Designing a minibinder for a TetR family regulator

The target is the TetR family transcriptional regulator C-terminal domain-containing protein from Phenylobacterium sp.

Target sequence: QYFPTKDDLIRALIQADLAEELDLVRLVNEADTLAEGLERTIRLSTTGPENLSSLSLRLEILAEAARNPRIAAEVCEADAQMTAAVADMIARRQQAGEVSADIKPGPAAELILSLFDGMIGRLAFADSDPEALARAATHLILAGLGVTRHPVD

Starting binder: GKETKRIIKLILKYLKKLVKKYKDKFSEEDIEEFYSFIDLPAKKFGVSDIDDDDYDFEIDDDDDVKALIDALPPERQEVFDILLELIKNALN

All structures and binding changes here are computed predictions, and none has been measured.

Design 1. In the starting binder, F45 grazes target A16 and E20, while L86 rests against target P4, T5 and L9. Is F45Y+L86M predicted to bind better, worse or the same? Result: Better, so it becomes the current lead. Y45 hydrogen-bonds to target E20, and M86 keeps P4 and T5 but leaves L9. The new hydroxyl plausibly suits the acidic E20, though either swap could be responsible.

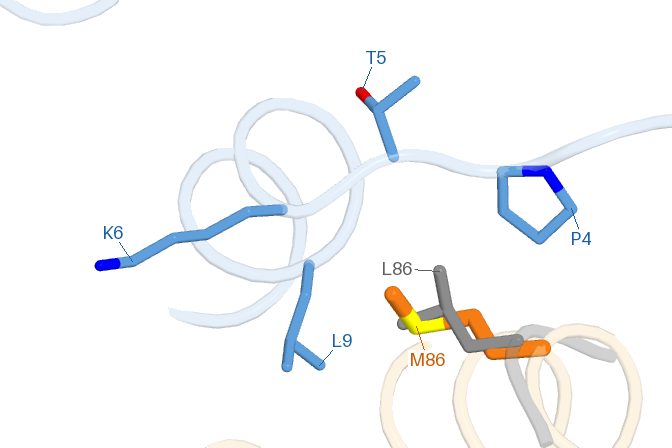
Binder swap L86M beside target P4, T5, K6 and L9, with the old side chain gray, the new one orange and target residues blue. These views use one predicted model apiece and draw its polar contacts as dashes; a bond that most other predictions lack is treated as absent in the text.

Design 2. On helix 4, binder E78 contacts target A12, and V79 contacts A12 and L13. Does E78A+V79F make the modelled association less stable? Result: Yes, much less stable. A78 hardly reaches A12, while F79 adds target L9. The ring may be too bulky for this spot, or the shortened residue 78 may be costly.

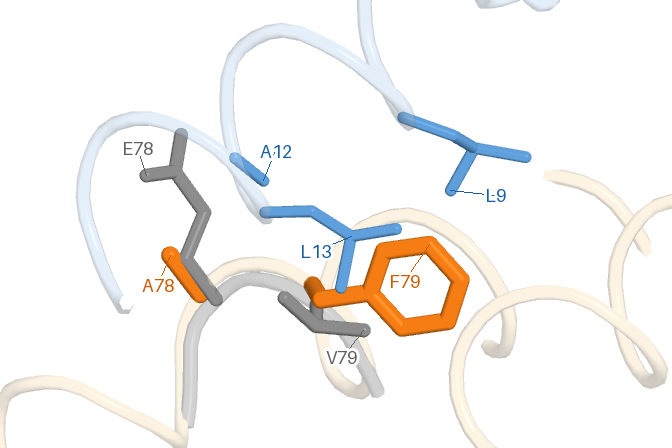
Binder swaps E78A+V79F near target L9, A12 and L13.

Design 3. Binder R76 forms a salt bridge with target E20, and V79 sits against target A12 and L13. Is R76Y+V79I likely to reinforce the interaction? Result: No, it is predicted to undermine it. I79 keeps valine's partners, but Y76 finds no lasting contact. Removing a positive charge beside E20 is the likelier cause.

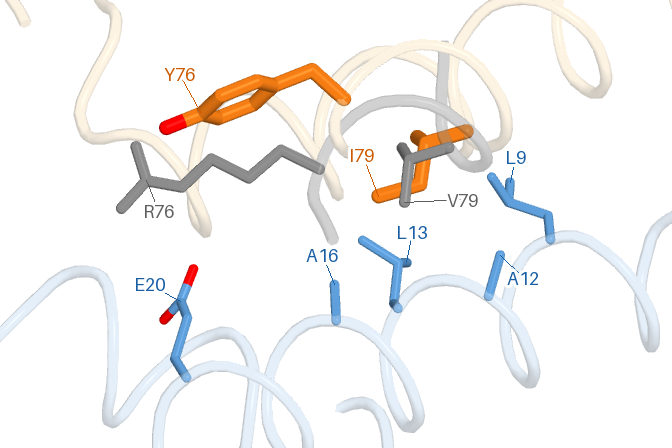
Binder swaps R76Y+V79I near target L9, A12, L13, A16 and E20.

Design 4. Along helix 4, binder E75 touches target A19 and L83 touches target L9. Is predicted binding stronger or weaker with E75N+L83V? Result: Weaker. Both new residues keep those partners, but binder L40 loses target L57 and binder I82 loses target P4. The shorter side chains may subtly change how the helices sit.

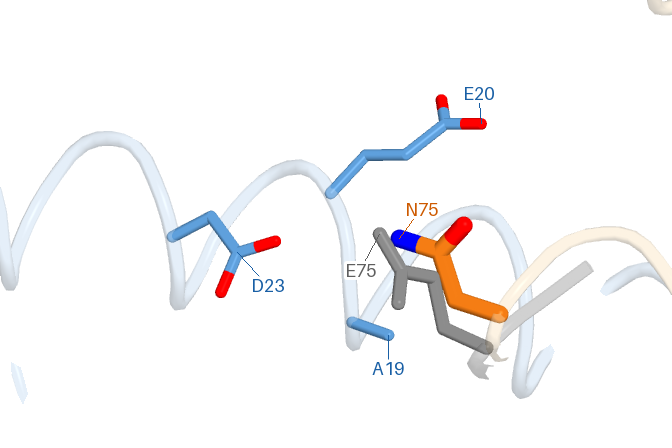
Binder swap E75N near target A19, E20 and D23.

Design 5. Binder L40, on helix 2, lies against target L13 and L57, and E85 lies against target P4. Is L40A+E85Y expected to bind better than the current lead, worse or the same? Result: Much worse. A40 only skims the two leucines, and Y85 has no stable partner. Alanine probably leaves this hydrophobic patch underfilled, and losing the contact with P4 may add to the cost.

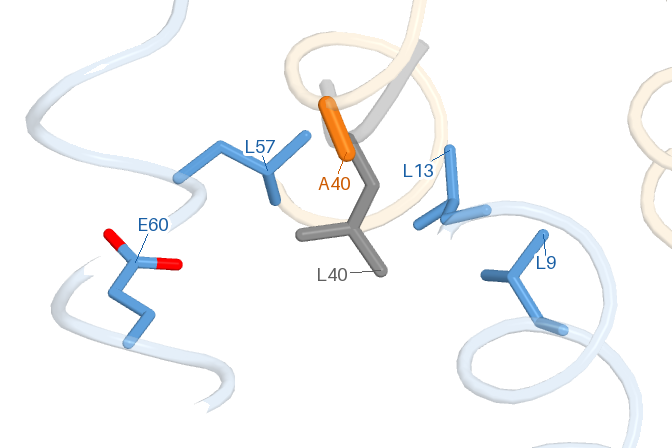
Binder swap L40A near target L9, L13, L57 and E60.

Design 6. Binder F37, on helix 2, covers target K6 and L9, while E75 meets target A19. Does F37I+E75I destabilize the predicted complex? Result: Yes, greatly. I37 has only glancing contact with K6 and L9, and I75 lies against both A19 and E20. A hydrophobic group beside the charged E20 may be unfavorable, as may isoleucine's fit at 37, but the two effects cannot be separated.

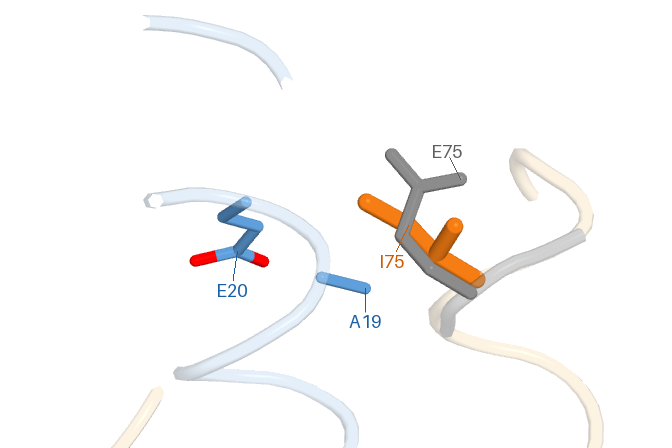
Binder swap E75I near target A19 and E20.

Design 7. Binder F37 contacts target K6 and L9, and M86, on helix 4, contacts target P4 and T5. Is F37K+M86Y likely to strengthen the interaction? Result: No, the prediction is far weaker binding. K37 keeps both partners, while Y86 holds only P4. A positive charge next to target K6 may be repelled, and a rigid ring may fit less well than methionine.

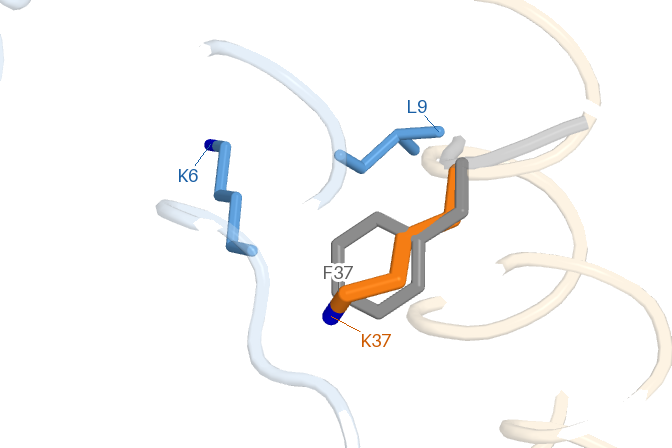
Binder swap F37K near target K6 and L9.

Design 8. Binder Y45 hydrogen-bonds to target E20, and the neighboring loop residue G46 brushes target E50 and S53. Which word fits the modelled binding of Y45F+G46S, stronger or weaker? Result: Weaker, by a wide margin. F45 cannot make the hydrogen bond, and S46 settles against E50. The missing hydroxyl may matter, and the loop may also need a backbone shape that glycine adopts more easily than serine.

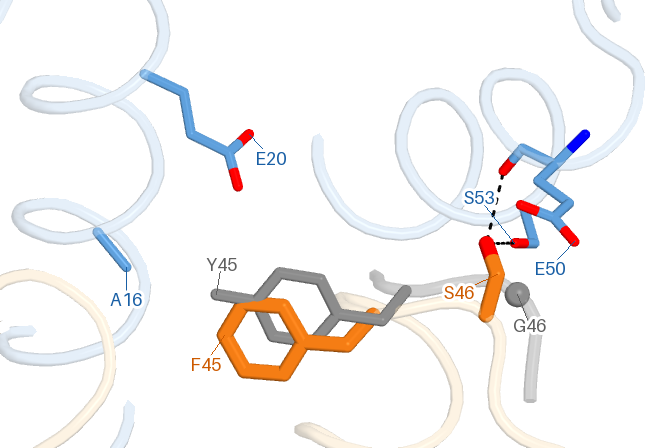
Binder swaps Y45F+G46S near target A16, E20, E50 and S53.

Design 9. Binder F37 rests on target K6 and L9, and V79 on target A12 and L13. Does F37M+V79Y come out better, worse or the same in predicted binding? Result: Far worse. M37 keeps the same partners, and Y79 extends to target L9 just as phenylalanine does. Both designs with a ring at 79 drop sharply, which suggests crowding, although each carries another swap.

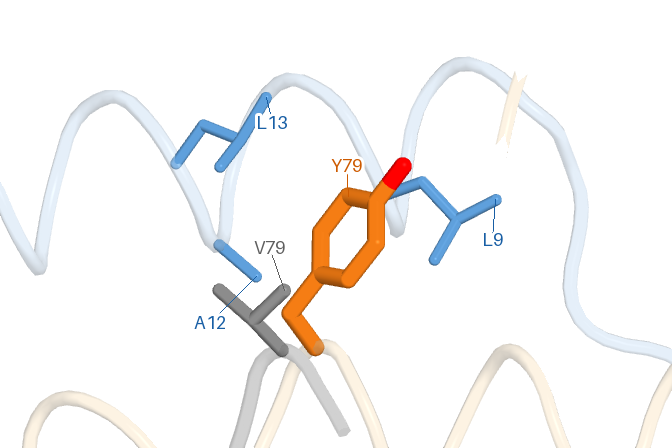
Binder swap V79Y near target L9, A12 and L13.

Design 10. Binder K44, on helix 2, forms salt bridges with target D17 and E20 and touches L57, while L83 touches target L9. Does K44M+L83M make the computed association less stable? Result: Yes, markedly. M44 lies against target L13, A16, D17 and L57, and M83 keeps L9. The extra nonpolar contact apparently cannot replace lysine's pairing with the acidic residues.

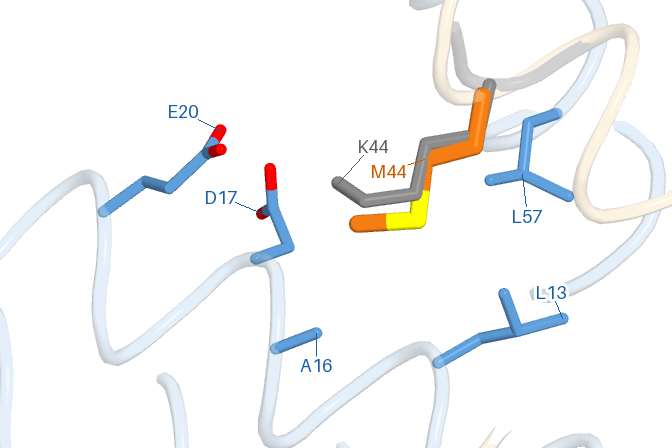
Binder swap K44M near target L13, A16, D17, E20 and L57.

Design 11. Binder L40 meets target L13 and L57, and M86 meets target P4 and T5. Is the interaction likely to be reinforced by L40Y+M86K? Result: No, it is predicted to be badly undermined. Y40 adds target L9 and K6, hydrogen-bonding to the latter, while K86 bonds to the backbone of P4 but loses T5. The added contacts do not explain the drop; the bulk at 40 or the charge at 86 might.

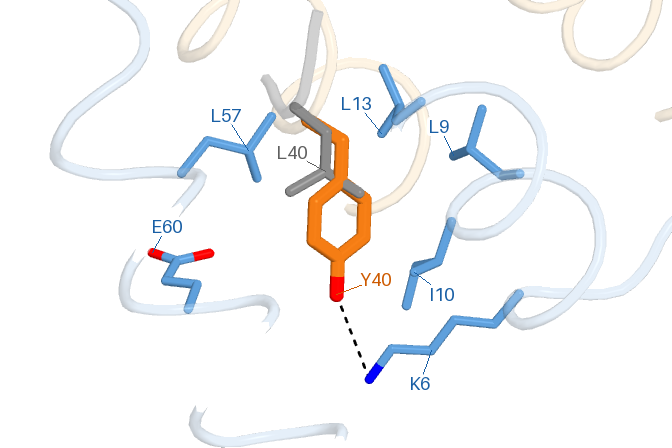
Binder swap L40Y near target K6, L9, I10, L13, L57 and E60.

Design 12. Binder L40 contacts target L13 and L57, and V79 contacts target A12 and L13. Is binding expected to be stronger or weaker with L40M+V79I? Result: Stronger, and both swaps are carried forward in the current lead. M40 reaches target L9 while keeping L13 and L57, and I79 retains A12 and L13. Flexible methionine and slightly larger isoleucine probably fill the hydrophobic surface without crowding it, though neither is tested alone.

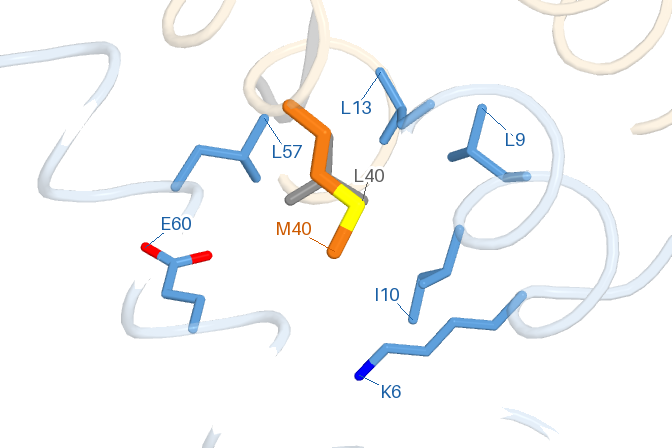
Binder swap L40M near target K6, L9, I10, L13, L57 and E60.

Design 13. Binder K9, on helix 1, has no consistent target contact, while R76 pairs with target E20. Is K9D+R76Y predicted to bind better than the current lead, worse or the same? Result: Worse. Binder D9 also lacks a partner, and Y76 now lies against E20 and hydrogen-bonds to it. Both designs containing R76Y lose ground, suggesting that a neutral hydrogen bond is a poor substitute for the salt bridge.

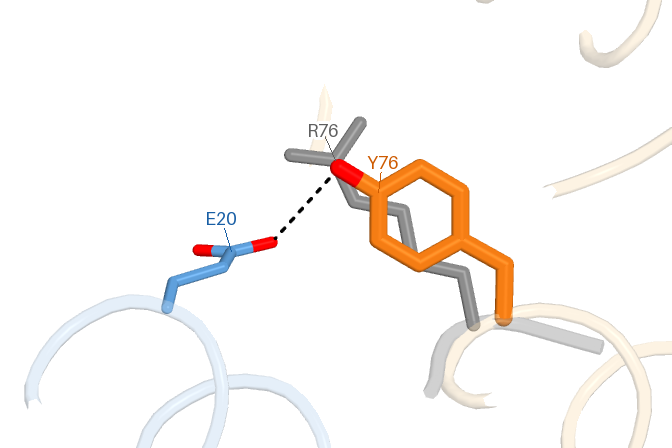
Binder swap R76Y near target E20.

Design 14. Binder F37 sits on target K6 and L9, while K44 touches target L13, A16 and L57 and forms a salt bridge with D17. Does F37W+K44I reduce the modelled stability of the complex? Result: Yes, sharply. W37 keeps only K6. I44 retains L13 and L57 and gains a backbone hydrogen bond with target S53, but the salt bridge is gone. As with K44M, the lost charge is a likely contributor.

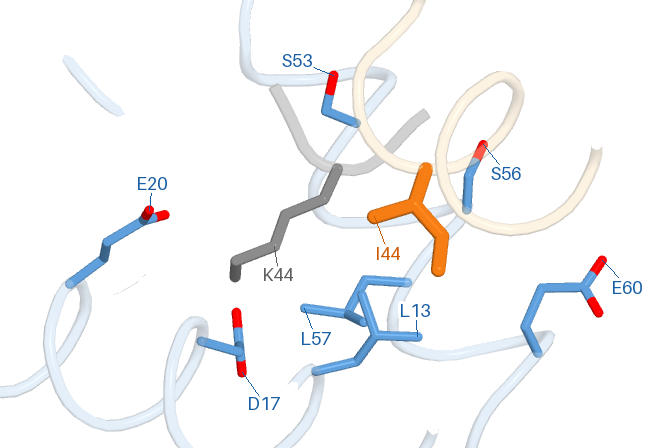
Binder swap K44I near target L13, D17, E20, S53, S56, L57 and E60.

Design 15. Binder D24, on helix 1, makes no lasting target contact, and N89, on helix 4, touches target F3. Is D24G+N89S likely to reinforce the interaction? Result: No, predicted binding is about the same, and the current lead stays. G24 also lacks a partner, and S89 still touches F3. This edge of the interface seems to accept a smaller polar residue.

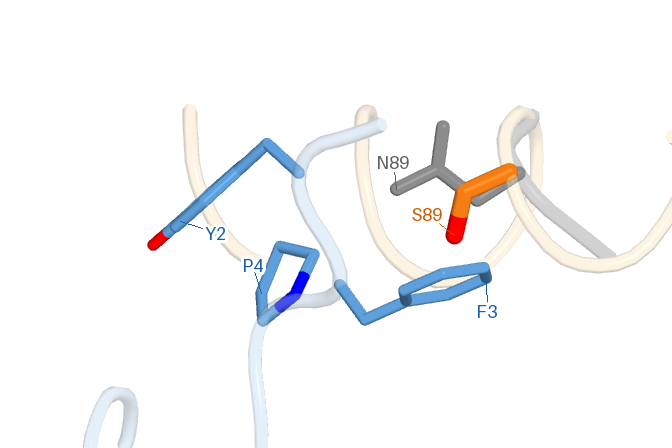
Binder swap N89S near target Y2, F3 and P4.

Design 16. On helix 4, binder I82 lies against target P4, D8 and L9, and M86 against target P4 and T5. Does I82Y+M86S give stronger or weaker predicted binding? Result: Much weaker. The model cannot place the binder reliably, so the new contacts are unknown. A bulky ring at 82 and a small polar group at 86 could both disturb the fit around P4, but this is speculation.

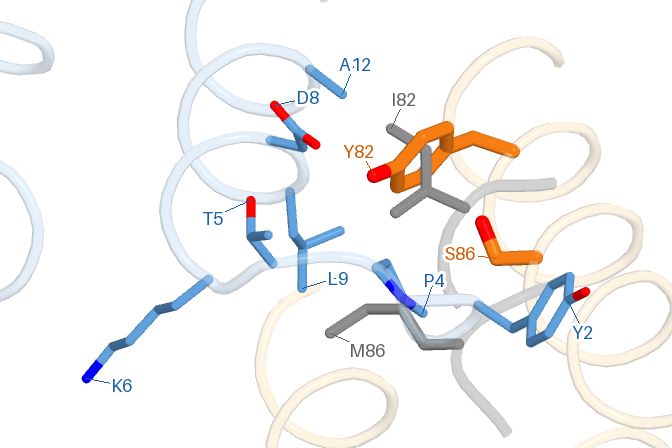
Binder swaps I82Y+M86S with target Y2, P4, T5, K6, D8, L9 and A12.

Design 17. Binder K5, on helix 1, grazes target P49 and E50, while F37 covers target K6 and L9. Is K5R+F37S expected to bind better, worse or the same? Result: About the same, so neither swap is kept. R5 remains marginal, and S37 only brushes K6 and L9, but binder S36 gains a hydrogen bond to target K6. That bond may compensate for the ring, so the earlier losses do not show that F37 is essential.

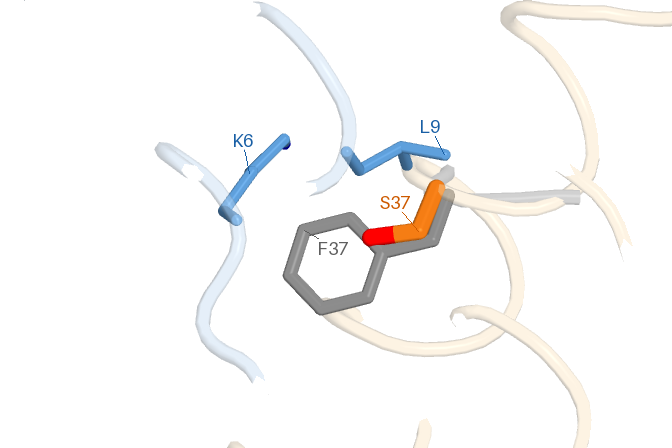
Binder swap F37S near target K6 and L9.

Design 18. Binder F37 contacts target K6 and L9, and P41, also on helix 2, skims target L13. Does F37Y+P41E make the predicted association less stable? Result: Yes, far less stable. Y37 keeps only L9, and E41 still scarcely meets L13. Binder K43 also loses its salt bridge with target E60, and binder K44 loses target A16. Replacing proline may shift helix 2, though the tyrosine could also be responsible.

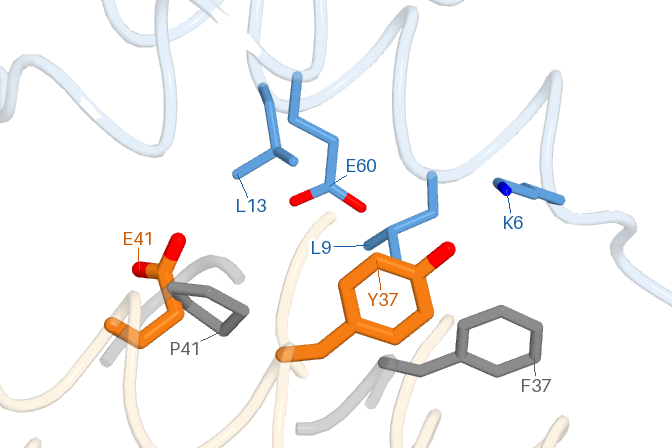
Binder swaps F37Y+P41E near target K6, L9, L13 and E60.

The best design overall is design 12, carrying L40M+F45Y+V79I+L86M. It is predicted to bind far better than the starting binder, and its modelled interface is confident.

Final binder: GKETKRIIKLILKYLKKLVKKYKDKFSEEDIEEFYSFIDMPAKKYGVSDIDDDDYDFEIDDDDDVKALIDALPPERQEIFDILLEMIKNALN

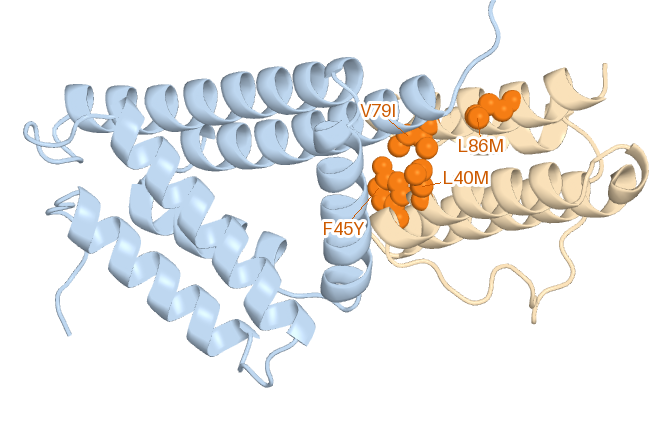
The final complex, with the target pale blue, the binder pale orange and side chains that differ from the start as orange spheres.

What does this target want from a binder? Since the swaps come in pairs, preferences at single positions are inferences. The predictions favor medium-sized nonpolar side chains on helices 2 and 4: binder M40 against target L9, L13 and L57, I79 against A12 and L13, I82 and L83 against L9, and M86 against P4 and T5. Around these, they favor positive charges facing the target's acids: binder K43 with E60, K44 with D17 and R76 with E20. Tyrosine is favored at binder 45, although its hydrogen bond to target E20 is not a steady feature of the final interface.

The predictions disfavor rings at binder 40, 79, 82 and 86, alanine at 40, and loss of charge at 44 or 76. Extra contacts alone are no sign of improvement. Binder P41, G46, E75, E78 and E85 are safest kept, as is F37, although serine is tolerated at both 37 and 89.